A two-helix minibinder against a Planctomycetia nucleic acid-binding protein

The starting design is a 71-residue minibinder that lays two helices against a nucleic acid-binding protein from Planctomycetia, or possibly one domain of it.

Target: MLEKFRDDAVFADAHYWIAMLNPCDQWHQQVRIVSERLGKVTIVTTDEVLTEVLNAFSGYGKGPRNAVCGLLYRMRLNKSIVIVEQSRASFDFGLSLYDARNDKGYSLVDCISMNTMRRMVIQRILTADQHFAQEGFTVLIK

Starting binder: KKKKKKKKKKRRKKVKKKYMIKFMEKLNIILQIADEAGEDLTYEEEREIADELDDIMDEEYEEELEEIDNE

A model of the two together, with the target as the first chain:
């Protein structure tokens, strides 16, 4: 099965979603600027990324917890957003990269994201995390 | 006066946390109202709403931080 999605797709990691929701995040303004310049694109993310997003707001009470859930539910219905389903395969391939890059500080979620981007032929990522630049991806938040 | 500087730093963090909570709550309410009204908002439209809310709230937020710094 061809996993290539579209040439204009971008990957969004947890930093992007968190910065969009938190106006006090150090990246908030840059994320707004980059998102405006991108215009209409397909955004690809993963269940594993969204797990990190939900976790980030766990301790802020009912309001932020409800808001993050609302974001997730709306993303599932949005035509411009593709959420790649978590699987045993995504975990095992992620672990293989994690093990192969034992000299790097990549999280398992980073490794899963990198594998997803390679499999789907996605070059650009909405993150400020330079780990992705080390693997040859184009990091969009600077 | 290190004690006064430390107190201002703690107050600034509290203001930032308050504004994050308010922003997320208001945005979620606005988007929920749109959903209940049957609007089929695109991601770009949702982001534009978030940007507008951000602009409205940013002035109040910066004024509150400035008040702390000037005490």
């Amino acid at each position: 099965m061809l996993e290539k999605f579209r040439d204009d797709a971008v990957f969004a990691d947890a930093h992007y979603w968190i910065a969009m929701l938190n106006p006090c995040d150090q990246w908030h303004q840059q994320v707004r600027i980059v998102s405006e310049r991108l215009g209409k694109v397909t955004i690809v993310t993963t269940d594993e990324v969204l797990t990190e997003v939900l976790n980030a707001f766990s301790g802020y009470g009912k309001g932020p917890r409800n808001a993050v859930c609302g974001l997730l539910y709306r993303m599932r219905l949005n035509k411009s957003i593709v959420i790649v389903e978590q699987s045993r395969a995504s975990f095992d391939f992620g672990l293989s990269l994690y093990d192969a890059r034992n000299d790097k500080g990549y999280s398992l979620v980073d490794c899963i994201s990198m594998n997803t981007m390679r499999r789907m032929v996605i070059q650009r990522i909405l993150t400020a995390d330079q780990h992705f630049a080390q693997e040859g991806f184009t990091v969009l938040i600077k | 006066k290190k004690k006064k500087k430390k107190k201002k730093k703690k107050r600034r963090k509290k203001v930032k946390k308050k504004y994050m909570i308010k922003f997320m709550e208001k945005l979620n309410i606005i988007l929920q109202i749109a959903d209940e009204a049957g609007e089929d908002l695109t991601y770009e439209e949702e982001r534009e709403i978030a940007d507008e809310l951000d602009d409205i709230m940013d002035e109040e937020y910066e004024e509150e931080l400035e008040e702390i710094d000037n005490e």

Every structure here is computed, as is every verdict on whether binding rises, falls or holds; nothing is measured.

On the binder's first helix, M20, I21, F23 and M24 cover a largely nonpolar target patch that includes L21, P23, F57, Y60 and P64, while binder N28 hydrogen-bonds to target R74. On the second helix, Y43 hydrogen-bonds to target Y16 and rests against W17, I43 and I81, and the binder's D51, D54 and D55 form salt bridges with target R32. Mutations always refer to the binder, and each candidate is compared with the reference, the best design so far.

1. Problem: Do E44W, E46N and D55M together weaken predicted binding? Solution: Yes, the candidate is predicted to be weaker and is set aside. On the second helix, W44 gives up target K40 and only grazes Y16, S35 and I43. N46 loses a faint contact with target R74, and M55 loses the salt bridge to target R32. Binder D35 picks up R74, but removing three acids beside basic residues may cost more than that returns.

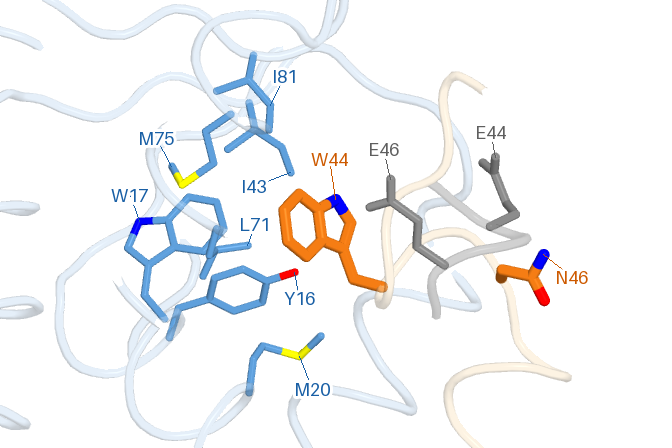
E44W and E46N near target Y16, I43 and L71, with the old binder laid onto the new pose, old side chains gray, new ones orange and target residues blue. Dashes in these pictures mark polar contacts in a single prediction; the text goes by what most predictions agree on, which may be fewer bonds.

2. Problem: Rate D54E as positive, negative or null for predicted affinity. Solution: Positive, most likely. This second-helix acid keeps its hydrogen bond to target H28 and its salt bridge to R32, and now also hydrogen-bonds to target Q29. The extra methylene plausibly lets the same charge reach more polar partners. D54E is carried forward in the new reference.

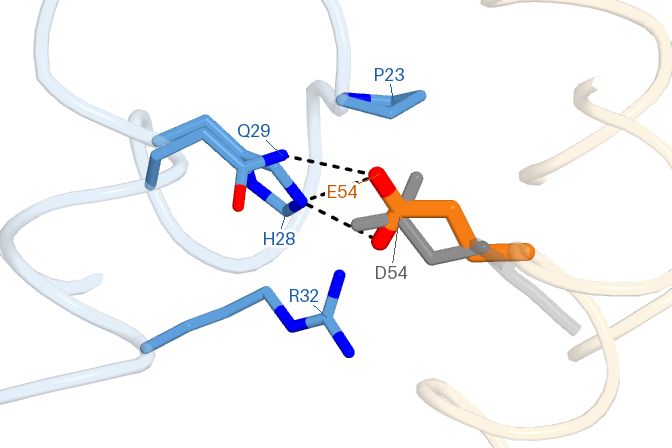
D54E with target P23, H28, Q29 and R32.

3. Problem: In deciding what to keep, should we expect D51F to bind worse than the reference? Solution: No, it is predicted to bind about the same, so the reference stays. The second helix loses a salt bridge to target R32, and the new ring lies against target M20, R32 and S35. Binder E54 also lets go of target Q29. Added nonpolar contact may roughly repay the lost polar bonds.

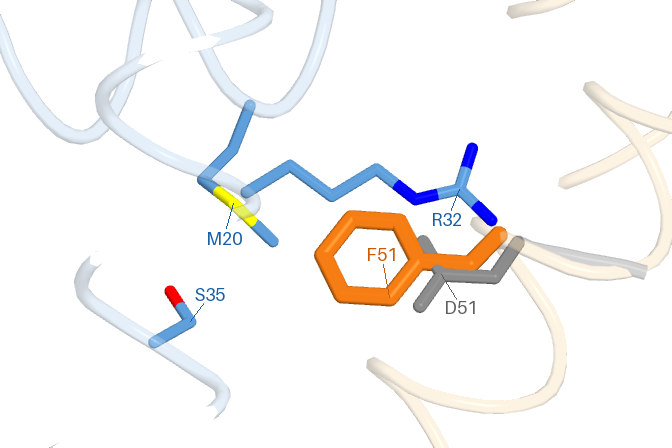
D51F with target M20, R32 and S35.

4. Problem: Up, down or flat: where do K17Q, M20F and L31K send predicted binding? Solution: Down, and sharply. In the reference's first helix, K17 lies on target Y60, M20 on target N22, F57 and Y60, and L31 on target R74. The candidate cannot be placed reliably, so its contacts are unknown. A rigid ring might crowd the patch, or lysine might repel R74, but neither idea is tested alone.

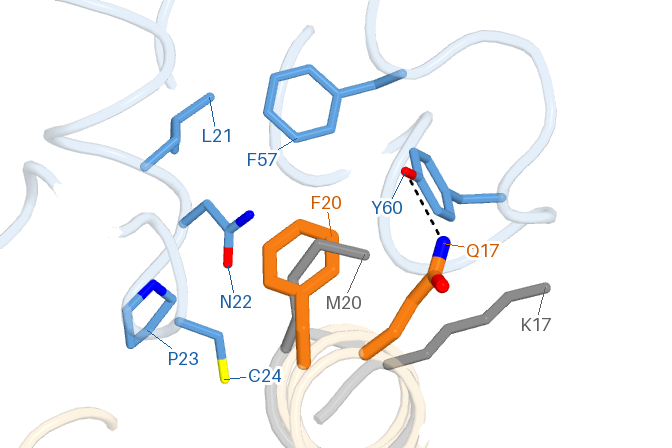
M20F and K17Q with target N22, P23, F57 and Y60.

5. Problem: Does N28Q make this a weaker binder in the prediction? Solution: Yes, far weaker. Like asparagine, glutamine at this first-helix position touches target A67 and hydrogen-bonds to R74, and binder D40 even gains a salt bridge to target K79. The contacts do not explain the drop. One possibility is that the longer amide fits poorly so close to the target's helix.

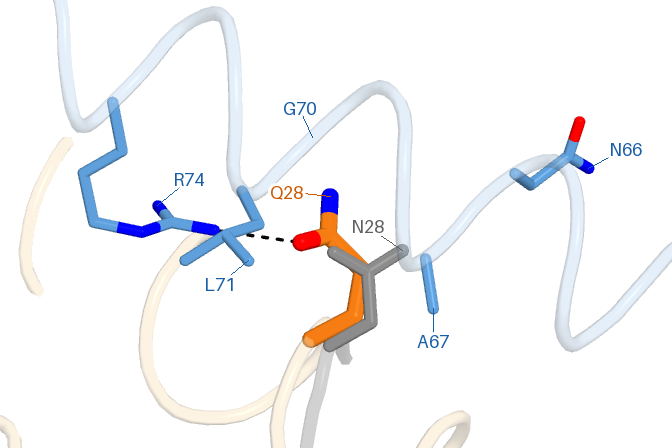
N28Q with target A67, G70 and R74.

6. Problem: Is K17R positive, negative or null for predicted affinity? Solution: Null, most likely, and it is not kept. Arginine lies against target Y60 just as lysine does. Both offer a long aliphatic stem and a positive tip, which suit an aromatic ring, so this first-helix position seems to accept either.

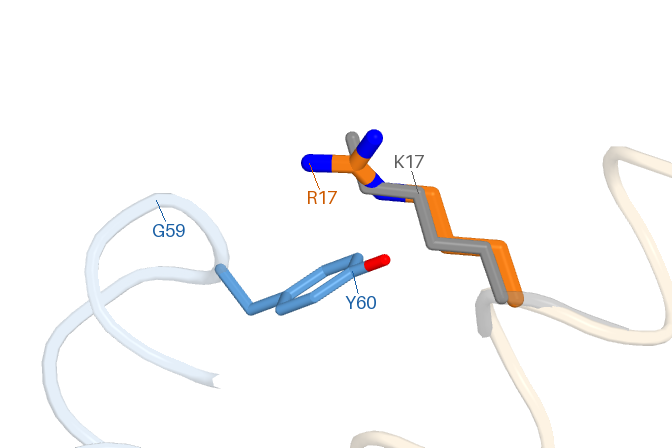
K17R with target G59 and Y60.

7. Problem: Should we expect the Q32N candidate to bind worse than the reference? Solution: No, the prediction is about level, and the reference stands. Binder Q32, on the first helix, has no lasting contact with the target, whereas N32 hydrogen-bonds to target R74. An exposed hydrogen bond competes with water, which may be why this one adds nothing evident.

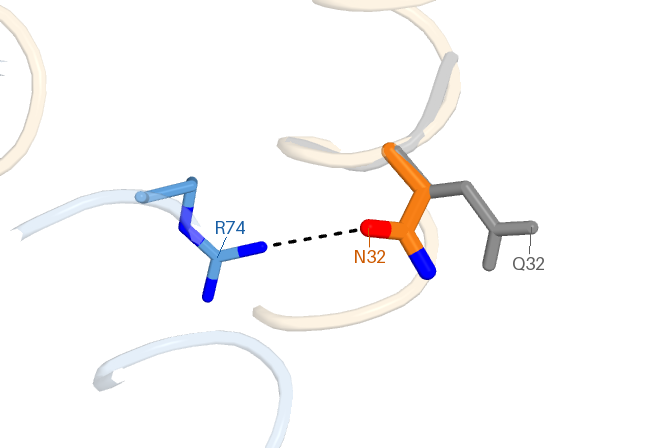
Q32N with target R74.

8. Problem: Up, down or flat: how do D35E, E44R and D55N affect predicted binding? Solution: Flat, so none is carried forward. On the first helix, E35 turns a glancing contact with target R74 into a salt bridge. On the second, R44 leaves target K40 and merely brushes G39, while N55 stays as marginal to target R32 as D55 is in the reference. The effects may cancel, or all may be small.

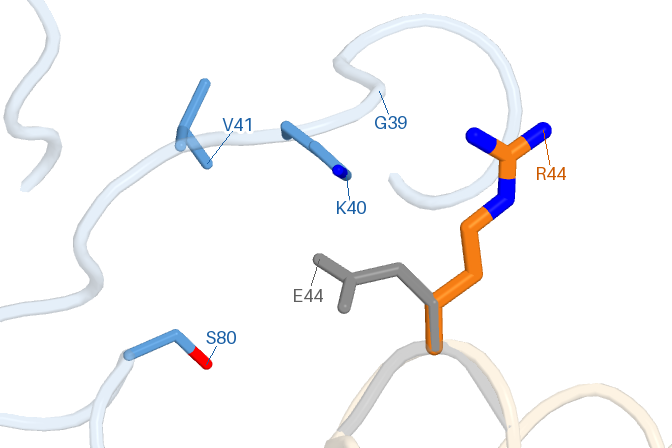
E44R with target G39, K40, V41 and S80.

9. Problem: Do E25S, E44Q and R47N together make a weaker predicted binder? Solution: No, a stronger one. On the first helix, S25 only skims target G63 and P64. On the second, Q44 trades contact with target K40 for a hydrogen bond to the backbone of G39. Binder R47 lies on target M20 and S35, whereas N47 hydrogen-bonds to target R32 through both side chain and backbone, and binder E54 loses its salt bridge to that arginine. Replacing a positive charge near R32 with a neutral partner plausibly helps, though no mutation can take sole credit. All three join D54E in the new reference.

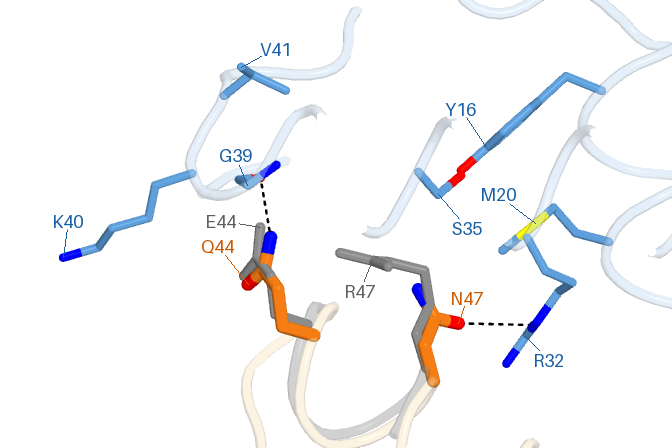
R47N and E44Q with target M20, R32, S35, G39 and K40.

10. Problem: Rate N47M as positive, negative or null for predicted affinity. Solution: Most likely negative, and heavily so. Methionine drops the hydrogen bonds to target R32 and settles on target M20 and S35, where the original arginine lay. Binder Q44 loses its bond to target G39, and binder E46 loses a salt bridge to target R74. This single mutation suggests that a short polar side chain here helps seat the whole second helix.

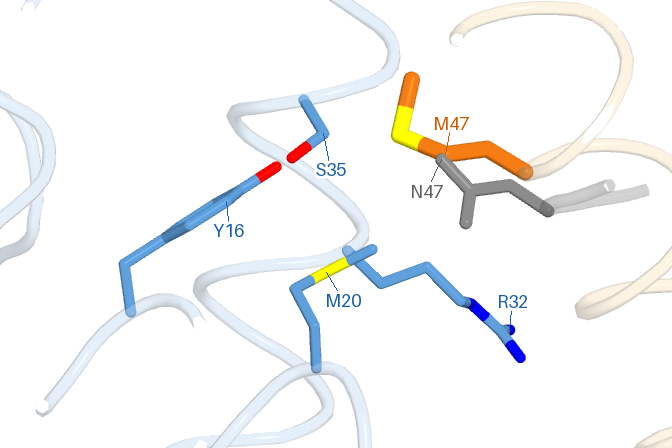
N47M with target Y16, M20, R32 and S35.

11. Problem: Should a candidate with I21M, N28I and Y43W be expected to bind worse than the reference? Solution: Yes, it is predicted to be much worse. M21 still covers target P64. I28 touches target G70, L71 and R74 but cannot keep the side-chain hydrogen bond. W43 retains the tyrosine's partners and adds target M20, while binder N47 loses a bond to target R32. More nonpolar contact does not rescue this candidate. Position 28 is a suspect, given N28Q, but the blame cannot be assigned.

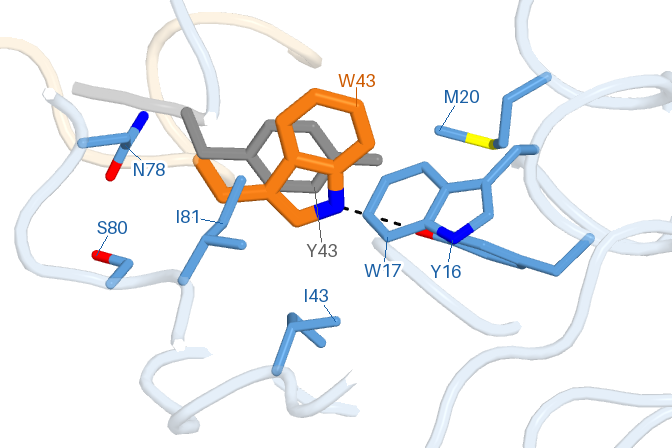
Y43W with target Y16, W17, M20, I43 and I81.

12. Problem: Does A50N move predicted binding up, down or leave it flat? Solution: Down. Alanine on the second helix scarcely reaches target R32, while asparagine presses against it and hydrogen-bonds to target H28. However, binder Y43 loses its hold on target Y16, W17 and I43. The larger side chain may shift the helix, buying a local bond at the expense of a more valuable site.

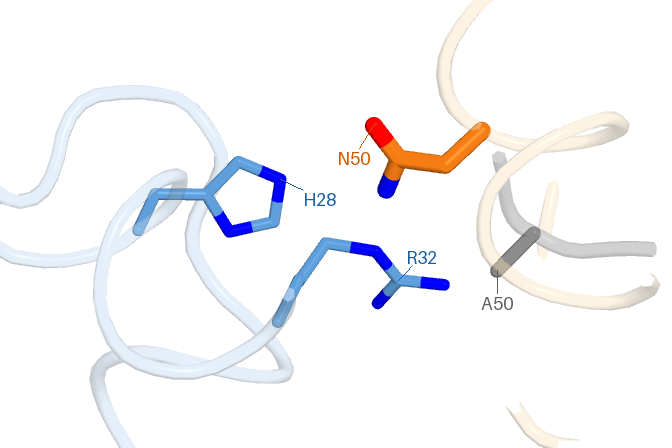
A50N with target H28 and R32.

13. Problem: Does D51E weaken predicted binding? Solution: No, it is essentially unchanged, and the reference stays. The longer acid loses the salt bridge to target R32 and approaches the like charge of target E36. Binder N47 also loosens its grip on R32, but binder E54 regains its salt bridge there. The second helix's acids seem able to cover for one another.

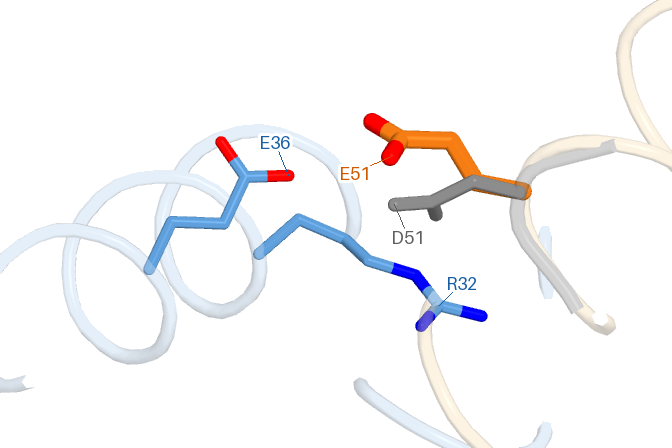
D51E with target R32 and E36.

14. Problem: Rate K22E, Y43L and E62D together as positive, negative or null for predicted affinity. Solution: Negative, most likely. Binder positions 22 and 62 make no lasting target contact before or after. L43 keeps only target I81, giving up W17, I43 and the hydrogen bond to Y16, and binder Q44 loses target G39. The missing ring and hydroxyl are the likeliest cause, although Y43L is not tested alone.

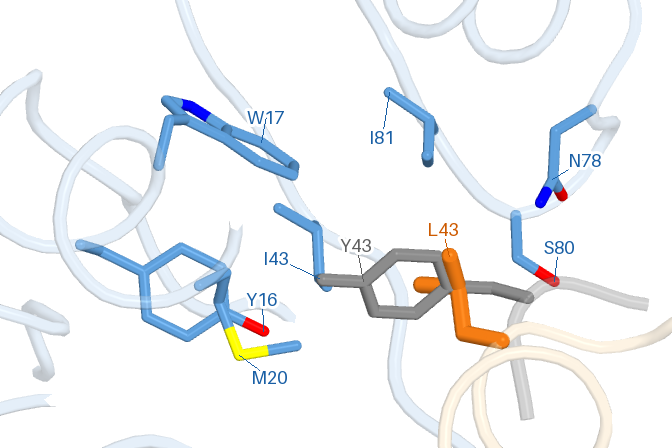
Y43L with target Y16, W17, I43 and I81.

15. Problem: Should we expect Y19A, S25E and E46M together to bind worse than the reference? Solution: Yes, far worse by prediction. In the reference, binder Y19 covers target P23 and C24, S25 skims target G63 and P64, and E46 pairs with target R74. No trustworthy arrangement emerges for the candidate. Earlier references carry E25, so the lost ring or salt bridge seems the more probable culprit.

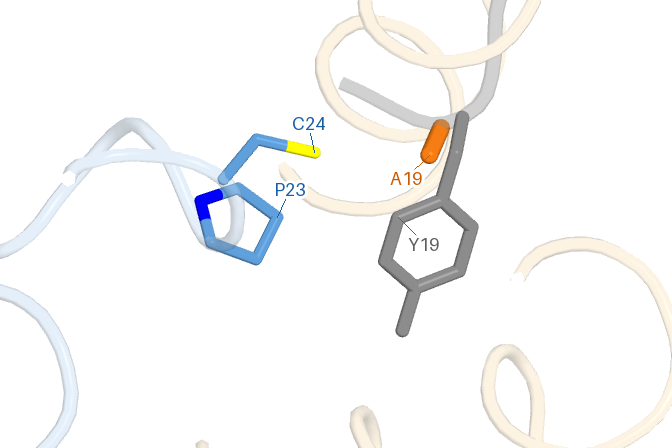
Y19A with target P23 and C24.

16. Problem: Up, down or flat: what does D35E alone do to predicted binding? Solution: Flat, so it is not kept. Neither acid at this first-helix position holds a steady contact with the target. The salt bridge to target R74 seen in candidate 8 does not recur, perhaps because binder E46 already pairs with that arginine in this reference.

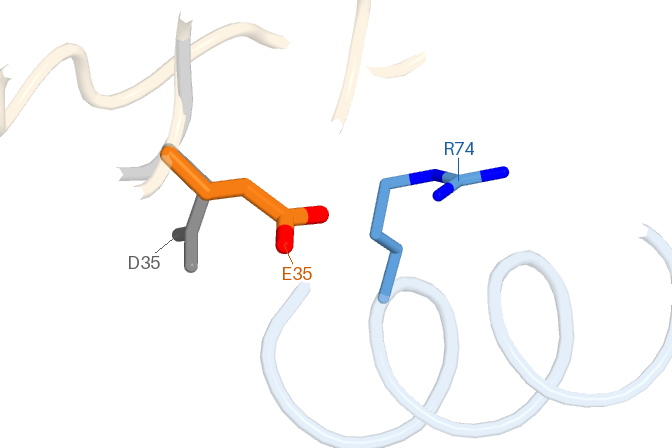
D35E with target R74.

The best design overall is candidate 9, which carries E25S, E44Q, R47N and D54E. It is predicted to bind far better than the start, and its interface is modelled with confidence.

Final binder: KKKKKKKKKKRRKKVKKKYMIKFMSKLNIILQIADEAGEDLTYQEENEIADELEDIMDEEYEEELEEIDNE

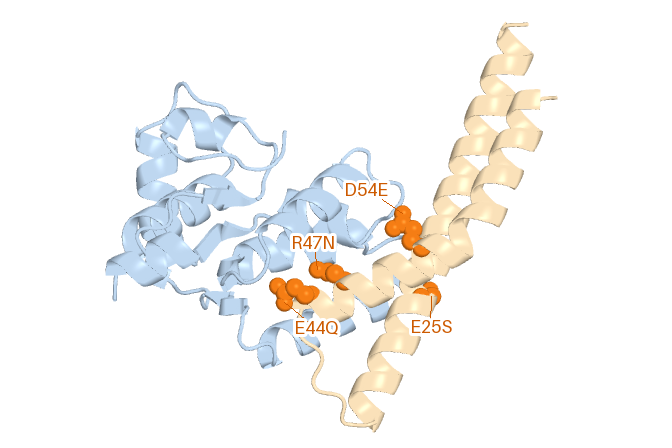
The final complex, with the target pale blue, the binder pale orange and side chains that differ from the start as orange spheres.

What does this target want? On the binder's first helix, the predictions favor keeping Y19, M20, I21, F23 and M24 over the patch around target P23, F57, Y60 and P64, though none of these is tested singly. Position 17 takes lysine or arginine, and position 28 favors asparagine beside target R74.

On the second helix, they favor tyrosine at 43 against target Y16 and W17, a small residue at 50, asparagine at 47 facing target R32, and glutamate at 54 reaching target H28. Q44 bonding to target G39 and E46 pairing with R74 complete the polar contacts, with less direct evidence. Positions 32, 35 and 51 tolerate the substitutions tried without predicted gain.

The predictions argue against glutamine at 28, methionine at 47 and asparagine at 50, and against prizing any new contact that comes at the expense of those made by binder Y43 or N47.